# Mutating an antibody Fv against a bacterial CDGSH protein

The target was a bacterial iron-binding zinc finger CDGSH type domain-containing protein.

Target sequence: MENRIKISDNGPLEVSGEFQLVDSEGNEYTKKAKVYLCRCGLSNKKPFCDGSHKRGGFESSPRASG

Starting Fv, with the heavy chain (HC) and light chain (LC) each numbered sequentially: VH: QVQLVQSGAEVKKPGASVKVSCKAFGYTFTKHEIHWVRQAPGQGLEWVGWIYPYNGRTNYAQKFQGRVTMTRDTSISTAYMELSRLRSDDTAVYYCARYNKDTTAFDIWGQGTMVTVSS VL: DIQMTQSPSSVSASVGDRVTIACRASESLYDMVNWYQQRPGKAPQLLIYAADDLQSGVPSRFSGSGSGTDFTLTINSLQPEDFATYYCQQYDSIPFTFGGGTKLEIK

The two are predicted to dock like this:
């Protein structure tokens, strides 16, 4: 199984693999094979993506070599 | 008991307008968007738009821009959808639904209002 | 607009069977798909949100999976009350769109 974080163009972080997602007090979120984390800062269910990146016109298409 | 109760069936002629009401019970009306979804007989579901009762902001599917108006009256916890210049392909059951921001889904639906447009 | 293609359009099954319903999106949605059940003459009811999260009060025989463009609703051990029409729905982009529906009928 591959542990991976993919930066989606104009969208969320796609987190897959064996990760613990914890809040600032160390409480663990429910484990899932994939989770989609907000990158735009606009989600109403942070830390998770809710589609607000499209509603807010979020533009970010980073490239690792560049 | 959390529920949305809609106004009764309407029969209209082409060119008329219809206004459907959706009264909220058992929760804080102003804290949740109300979305409207329609279903033509024997067909699937079609999103019309939403209103946020707290501030009255709306967003309409482009297909309905210029023909739909969504309003609310917070004093009676009621949302409204008005559709103008009706035509026969507007015949459908119109549902209001509560949007839950934590699930990002419609967790409570009204019973539906049949609007029939015929000459 | 994002197209949601459901398959099959209908399925005939017996109580106790396992049924799988597919939904394909015209572009990547991450996990932004919900599933609804609609019994004849009734409003839809939420079953699954965010692709695989079970709504409160929904029996554990219902499950969702998928990400990106391909999503699945599975019903394990069908019960008589499960014979209904099922819709997927995307909330990635306005307008929100639904699949065409899958009618599950008793065999």
């Amino acid at each position: 199984m591959e542990n991976r974080i993919k930066i989606s163009d104009n969208g969320p972080l796609e987190v897959s693999g064996e990760f613990q997602l914890v809040d600032s007090e160390g409480n663990e979120y429910t484990k899932k094979a994939k989770v989609y984390l907000c990158r735009c800062g606009l989600s109403n269910k942070k830390p998770f993506c809710d589609g607000s990146h499209k509603r807010g016109g979020f533009e970010s298409s980073p490239r690792a070599s560049g | 008991q959390v529920q949305l109760v809609q106004s009764g069936a309407e029969v209209k002629k082409p060119g008329a307008s219809v206004k459907v009401s959706c009264k909220a019970f058992g929760y804080t009306f102003t804290k949740h968007e109300i979305h409207w979804v329609r279903q033509a007989p024997g067909q699937g579901l079609e999103w019309v738009g939403w209103i946020y009762p707290y501030n009255g902001r709306t967003n309409y599917a482009q297909k309905f821009q210029g023909r739909v108006t969504m309003t609310r009256d917070t004093s009676i916890s009621t949302a409204y959808m008005e559709l103008s210049r009706l035509r026969s392909d507007d015949t459908a059951v119109y549902y209001c639904a509560r949007y839950n921001k934590d699930t990002t889904a419609f967790d409570i639906w009204g019973q539906g209002t049949m609007v029939t447009v015929s000459s | 607009d994002i197209q949601m293609t459901q398959s099959p359009s209908s399925v005939s099954a017996s109580v106790g069977d396992r049924v799988t319903i597919a939904c394909r999106a015209s572009e990547s949605l991450y996990d932004m798909v919900n599933w609804y059940q609609q019994r004849p003459g009734k409003a839809p009811q939420l079953l699954i949100y965010a692709a695989d999260d079970l709504q409160s009060g929904v029996p554990s025989r219902f499950s969702g999976s998928g990400s990106g463009t391909d999503f699945t609703l599975t019903i394990n051990s069908l019960q008589p009350e499960d014979f209904a029409t099922y819709y997927c729905q995307q909330y990635d982009s306005i307008p929100f769109t639904f699949g065409g529906g899958t009618k599950l009928e008793i065999k």

All structures and effects on binding described here were predicted by a computational model, and none was measured.

## LC CDR3 and target Lys54

The first variant carried LC D92L, and computed binding went up. The starting Fv could not be placed reliably on the target, whereas the variant docked with LC Leu92 against target Lys54. Leucine offers more hydrocarbon surface than aspartate, which probably suited the aliphatic stem of the lysine. This variant became the running best.

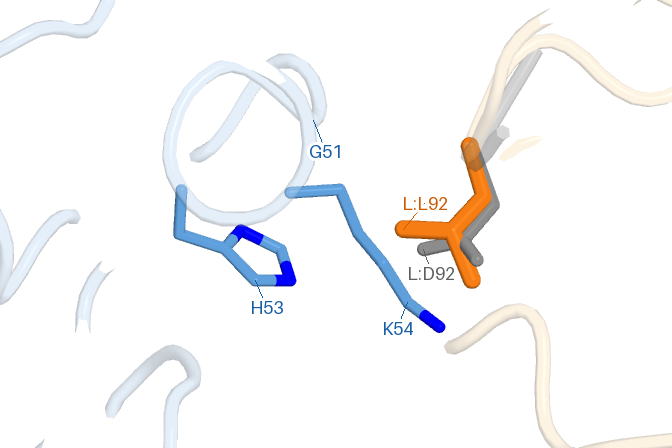
LC D92L beside target Gly51, His53 and Lys54, with the old side chain in gray, the new one in orange and target residues in blue. Each close-up shows one of several predicted models, with close polar atoms joined by dashes; a bond that most other predictions lack is treated as absent in the text.

Combining HC T104S with LC M32F, L92D and I94S was predicted to destabilize the complex severely. In the running best, HC Thr104 hydrogen-bonded to target Lys45, LC Met32 lay across target Cys49, Asp50 and Gly51, and LC Ile94 grazed target Arg55. The variant had no dependable binding mode and was discarded. Reversing the previous mutation was a plausible cause, although the other three could have contributed.

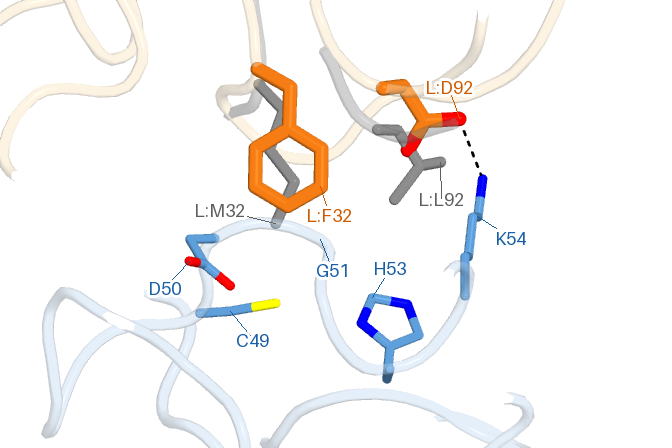
LC M32F and L92D with target Cys49, Asp50, Gly51, His53 and Lys54.

LC M32N, S93D and I94L together were predicted to improve binding greatly. LC Asn32 replaced the methionine's packing with a hydrogen bond to the backbone of target Gly51. LC Asp93 rested against target Lys54, as the serine had, but brought a complementary charge, and LC Leu94 met target Arg55 more fully than the isoleucine. Elsewhere, LC Ser67 reached target Tyr36, LC Tyr91 contacted target Asp50, and LC Leu92 gained a backbone hydrogen bond to target Arg55. No single mutation could be credited, and all three entered the running best.

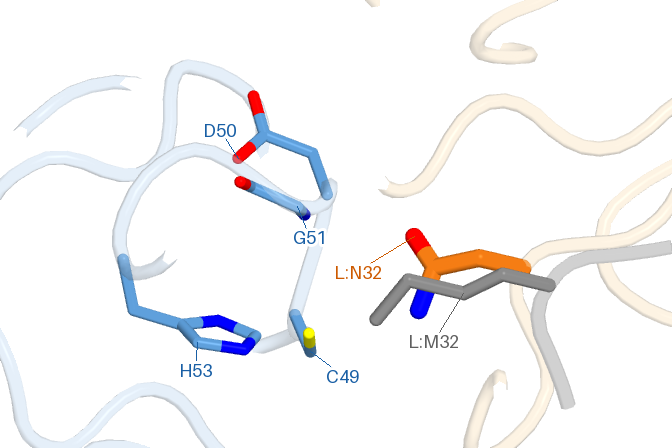
LC M32N with target Cys49, Asp50, Gly51 and His53.

## LC CDR1, LC CDR2 and the heavy-chain edge

With LC Y30G, D31G and D53S, computed binding went down sharply. LC Tyr30 had nestled among target Ser8, Pro12, Tyr36 and His53, LC Asp31 had leaned on target Tyr36, and LC Asp53 had formed a salt bridge with target Lys32. Glycines remove packing surface and loosen a loop, while serine cannot supply a charge. These losses together probably explained why the variant no longer docked convincingly, and it was dropped.

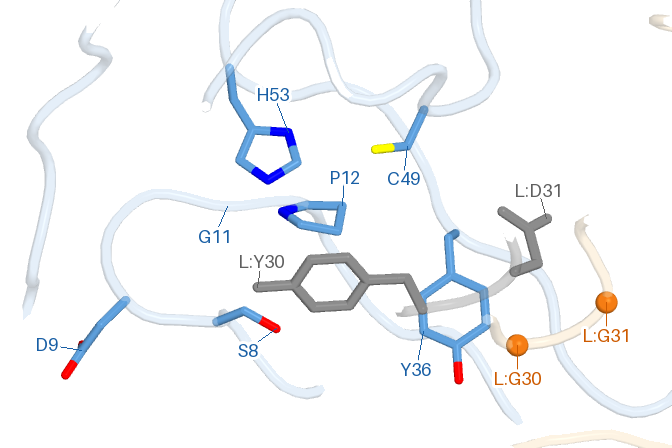
LC Y30G and D31G near target Ser8, Pro12, Tyr36 and His53.

HC T103W with LC E27D and L94E was expected to hurt, and was not kept. HC Trp103 made only the marginal contact with target Lys45 that the threonine had made. LC Glu27 had formed a salt bridge with target Lys54, which aspartate, one methylene shorter, apparently could not reach. LC Glu94 still lay against target Arg55. Although LC Tyr91 gained a hydrogen bond to target Lys45, HC Thr104 lost its packing against that lysine and LC Asn32 lost its bond to target Gly51.

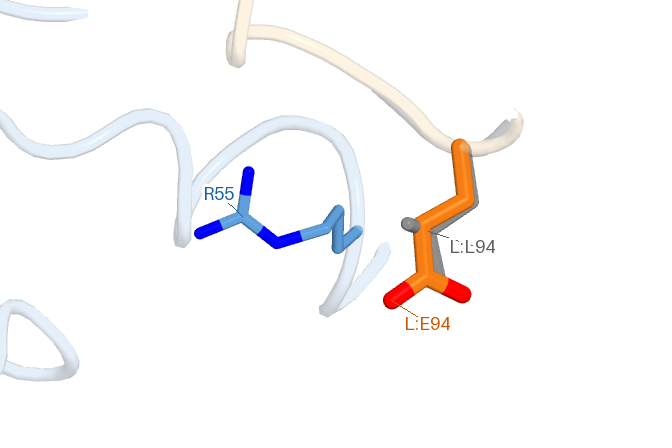
LC L94E beside target Arg55.

The next variant, HC K31T, H32D, K101L and T104S, was predicted to be advantageous. HC positions 31 and 32 made no lasting contact with the target before or after. HC Leu101 sat against target Asn44, as the lysine had. HC Ser104 stayed against target Lys45 but gave up the threonine's hydrogen bond to it and its contact with target Asp50, while LC Tyr91 gained a hydrogen bond to that same lysine. Making the Fv less positive near a lysine-rich surface may have helped, but the contacts did not single out a cause. All four mutations joined the running best.

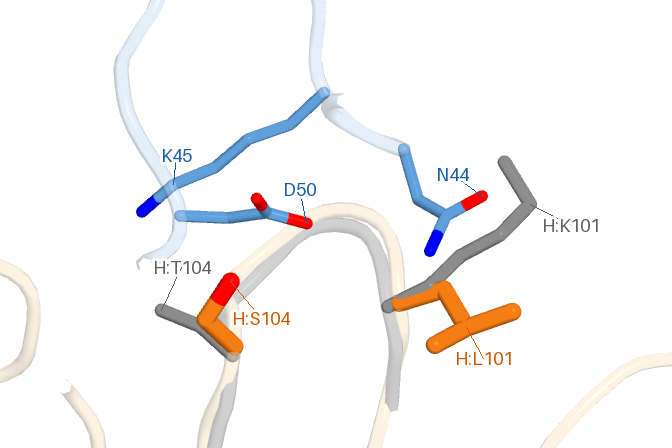
HC T104S and K101L with target Asn44, Lys45 and Asp50.

## LC position 93 and the target's Asn44 to Gly51 loop

LC D31V, A50D and D93W were predicted to be very damaging. They replaced LC Asp31 against target Tyr36, LC Ala50 at the fringe of target Lys45, and LC Asp93 against target Lys54. No trustworthy complex emerged, so the loss of two contacting aspartates could not be separated from possible crowding by the new side chains. The running best was retained.

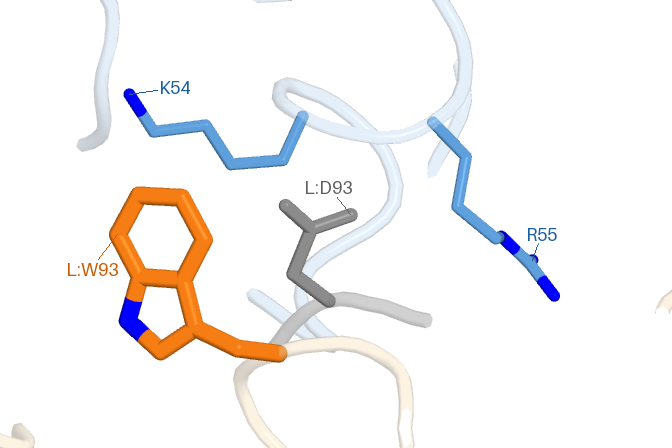
LC D93W with target Lys54 and Arg55.

The single reversion LC D93S was predicted to impair binding, so the aspartate stayed. Both side chains lay against target Lys54, and the contacts alone did not explain the difference. A reasonable inference was that the negative charge attracted target Lys54 and Arg55 even without a direct salt bridge.

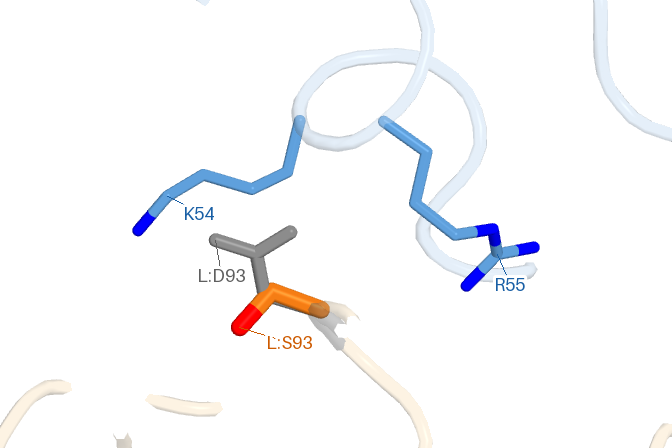
LC D93S next to target Lys54 and Arg55.

For HC Y99D, L101M and S104I with LC N32S, computed binding fell steeply. In the running best, HC Leu101 and Ser104 met target Asn44 and Lys45, respectively, and HC Tyr99 brushed target Arg55. LC Asn32 by now only skimmed target Cys49, Asp50 and Gly51. The variant could not be positioned with confidence and was set aside. Isoleucine may have been too bulky for a site that had accepted serine and threonine, but it was not tested alone.

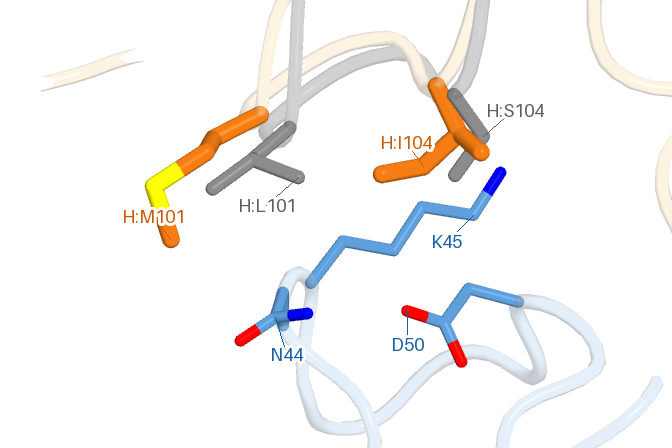
HC S104I and L101M, laid onto the earlier design's pose, with target Asn44, Lys45 and Asp50.

HC L101K with LC N32F and D93S was expected to hurt badly. This variant also lacked a reliable docking geometry and was rejected. It restored lysine at the position facing target Asn44, removed the charge beside target Lys54, and introduced a rigid ring where asparagine had skimmed target Cys49 to Gly51. Both variants containing LC Phe32 fared very poorly, suggesting limited room there, though each also undid a favorable mutation.

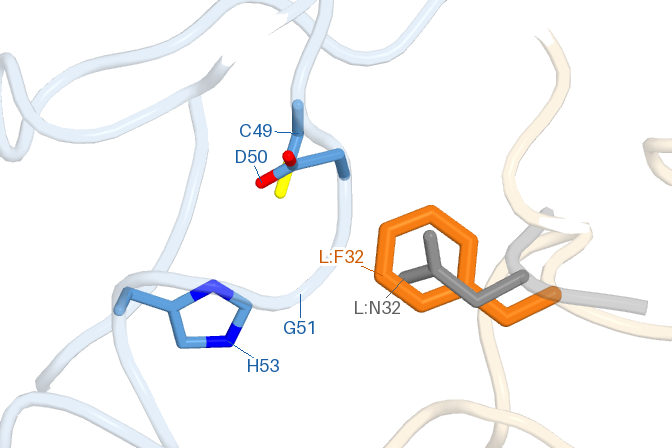
LC N32F with target Cys49, Asp50, Gly51 and His53.

## Around target Lys45

LC Y91R alone was predicted to destabilize the complex greatly. LC Tyr91 had hydrogen-bonded to target Lys45 and rested on target Asp50. Arginine kept the backbone hydrogen bond to target Arg55 and added a bond to the backbone of target Cys49, but it lost those two tyrosine contacts and placed a positive charge close to target Lys45. Repulsion and lost contacts probably outweighed the new bond, and the tyrosine was kept.

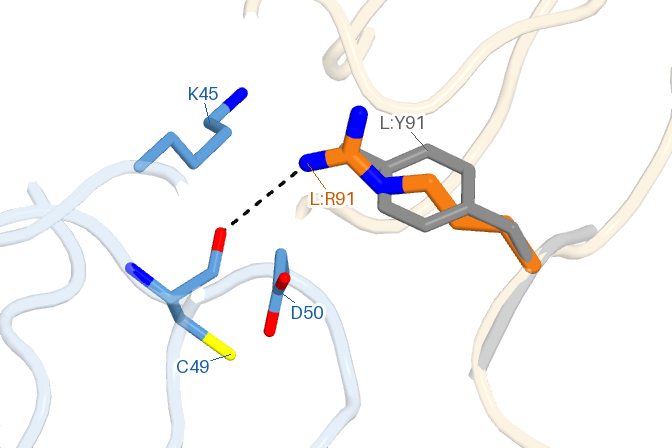
LC Y91R with target Lys45, Cys49 and Asp50.

Computed binding went down with HC L101K and D102S plus LC D93S, leaving the running best unchanged. HC Lys101 still met target Asn44, and LC Ser93 still met target Lys54. HC Ser102 kept a faint contact with target Lys45 and lost an equally faint one with target Asn44. The contacts changed little, but each mutation made the Fv more positive, and LC D93S alone might have accounted for the result.

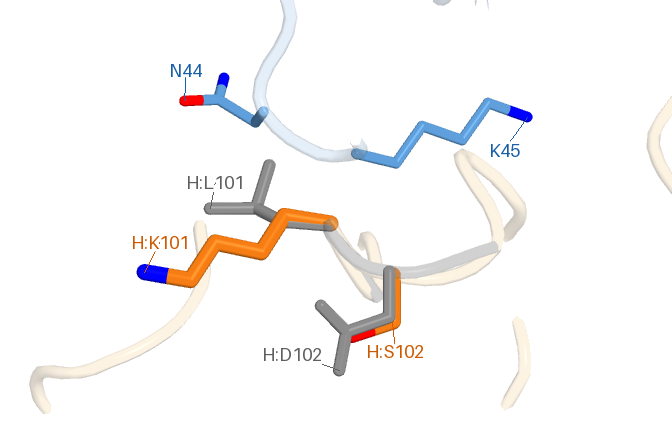
HC L101K and D102S with target Asn44 and Lys45.

HC S104D with LC D31E and D93S was predicted to impair binding severely. The original residues had contacted target Lys45, Tyr36 and Lys54, respectively, whereas the variant found no convincing placement and was dropped. An aspartate at HC position 104 might attract target Lys45, but it could also approach target Asp50, which threonine had touched from there. Such repulsion remained a conjecture, given the two accompanying mutations.

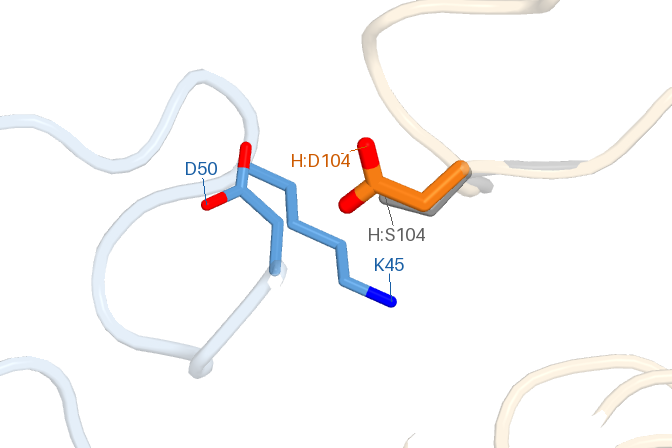
HC S104D, laid onto the earlier design's pose, with target Lys45 and Asp50.

## The target helix from His53 to Arg55

HC D102E with LC D93Q, L94E and F96M was predicted to be damaging and was not adopted. HC Glu102 remained peripheral, LC Gln93 hydrogen-bonded to target Lys54, and LC Glu94 stayed against target Arg55. However, LC Met96 lost the phenylalanine's contact with that arginine, and the backbone hydrogen bonds to it from LC Tyr91 and Leu92 disappeared. A looser hold on target Arg55 was a likely explanation.

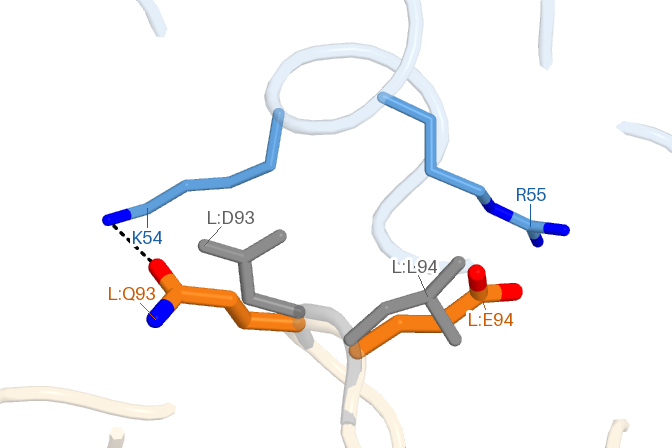
LC D93Q and L94E with target Lys54 and Arg55.

HC R57K, Y99F and L101K with LC D93S sent computed binding far down, and the running best stood. HC position 57 made no stable contact with either side chain. HC Phe99 lost the tyrosine's light touch on target Arg55, HC Lys101 only grazed target Asn44 and Lys45, and LC Ser93 remained against target Lys54. The shift toward positive charge may have contributed, but these modest contact changes did not explain so large a drop.

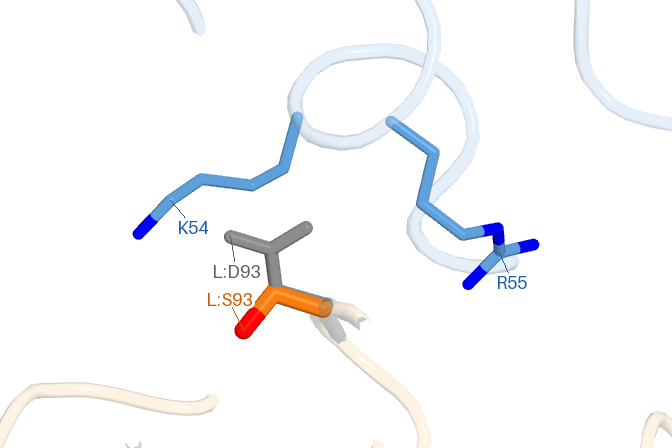
LC D93S with target Lys54 and Arg55.

LC L92E was predicted to be tolerated, with binding about unchanged. Glutamate gave up the leucine's packing against target Lys54 and its backbone hydrogen bond to target Arg55. In exchange it hydrogen-bonded to target His53, while LC Asn32 settled against target Asp50. Negative charge was therefore acceptable here, at least in this background, suggesting that the starting aspartate had been limited by its size or geometry. The running best kept leucine.

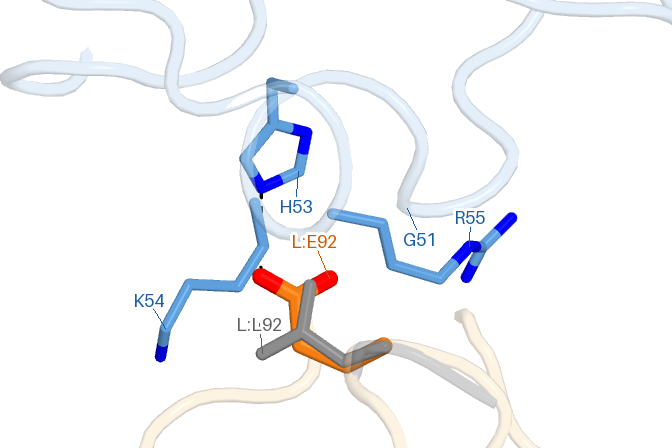
LC L92E with target Gly51, His53, Lys54 and Arg55.

## The whole interface

The best design overall was the sixth variant, carrying HC K31T, H32D, K101L and T104S with LC M32N, D92L, S93D and I94L. Its interface was modelled with confidence, and its predicted binding was far better than that of the starting Fv.

Final sequences: VH: QVQLVQSGAEVKKPGASVKVSCKAFGYTFTTDEIHWVRQAPGQGLEWVGWIYPYNGRTNYAQKFQGRVTMTRDTSISTAYMELSRLRSDDTAVYYCARYNLDTSAFDIWGQGTMVTVSS VL: DIQMTQSPSSVSASVGDRVTIACRASESLYDNVNWYQQRPGKAPQLLIYAADDLQSGVPSRFSGSGSGTDFTLTINSLQPEDFATYYCQQYLDLPFTFGGGTKLEIK

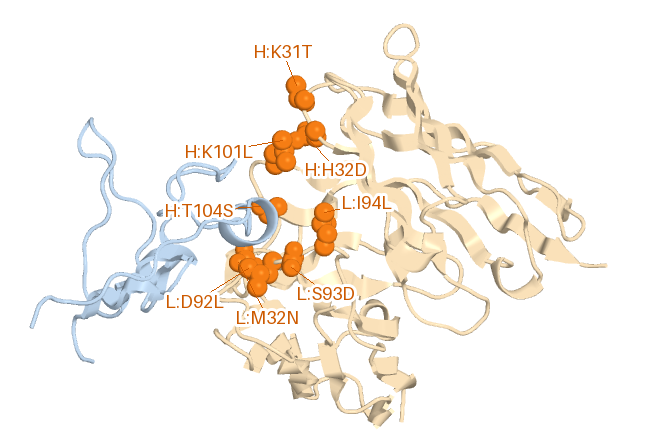
The final complex, with the target in pale blue, the Fv in pale orange and side chains that differ from the start as orange spheres.

The predictions favored an interface carried mainly by the light chain. In its CDR3, they favored LC Tyr91 against target Lys45 and Asp50, leucine or glutamate at LC position 92, LC Asp93 beside target Lys54, and the hydrophobic LC Leu94 and Phe96 against target Arg55. Only LC positions 91 to 93 were mutated singly, so the other preferences were less certain. These included an aromatic LC Tyr30 among target Pro12, Tyr36 and His53, an acid as long as LC Glu27 to reach target Lys54, and LC Asp52 and Asp53 to pair with target Lys32. On the heavy chain, they included an uncharged Leu101 against target Asn44 and a small hydroxyl side chain at position 104.

The predictions argued against positive charge near target Lys45 and against serine in place of LC Asp93. More tentatively, they disfavored glycines at LC positions 30 and 31, phenylalanine at LC position 32, and bulky or acidic residues at HC position 104.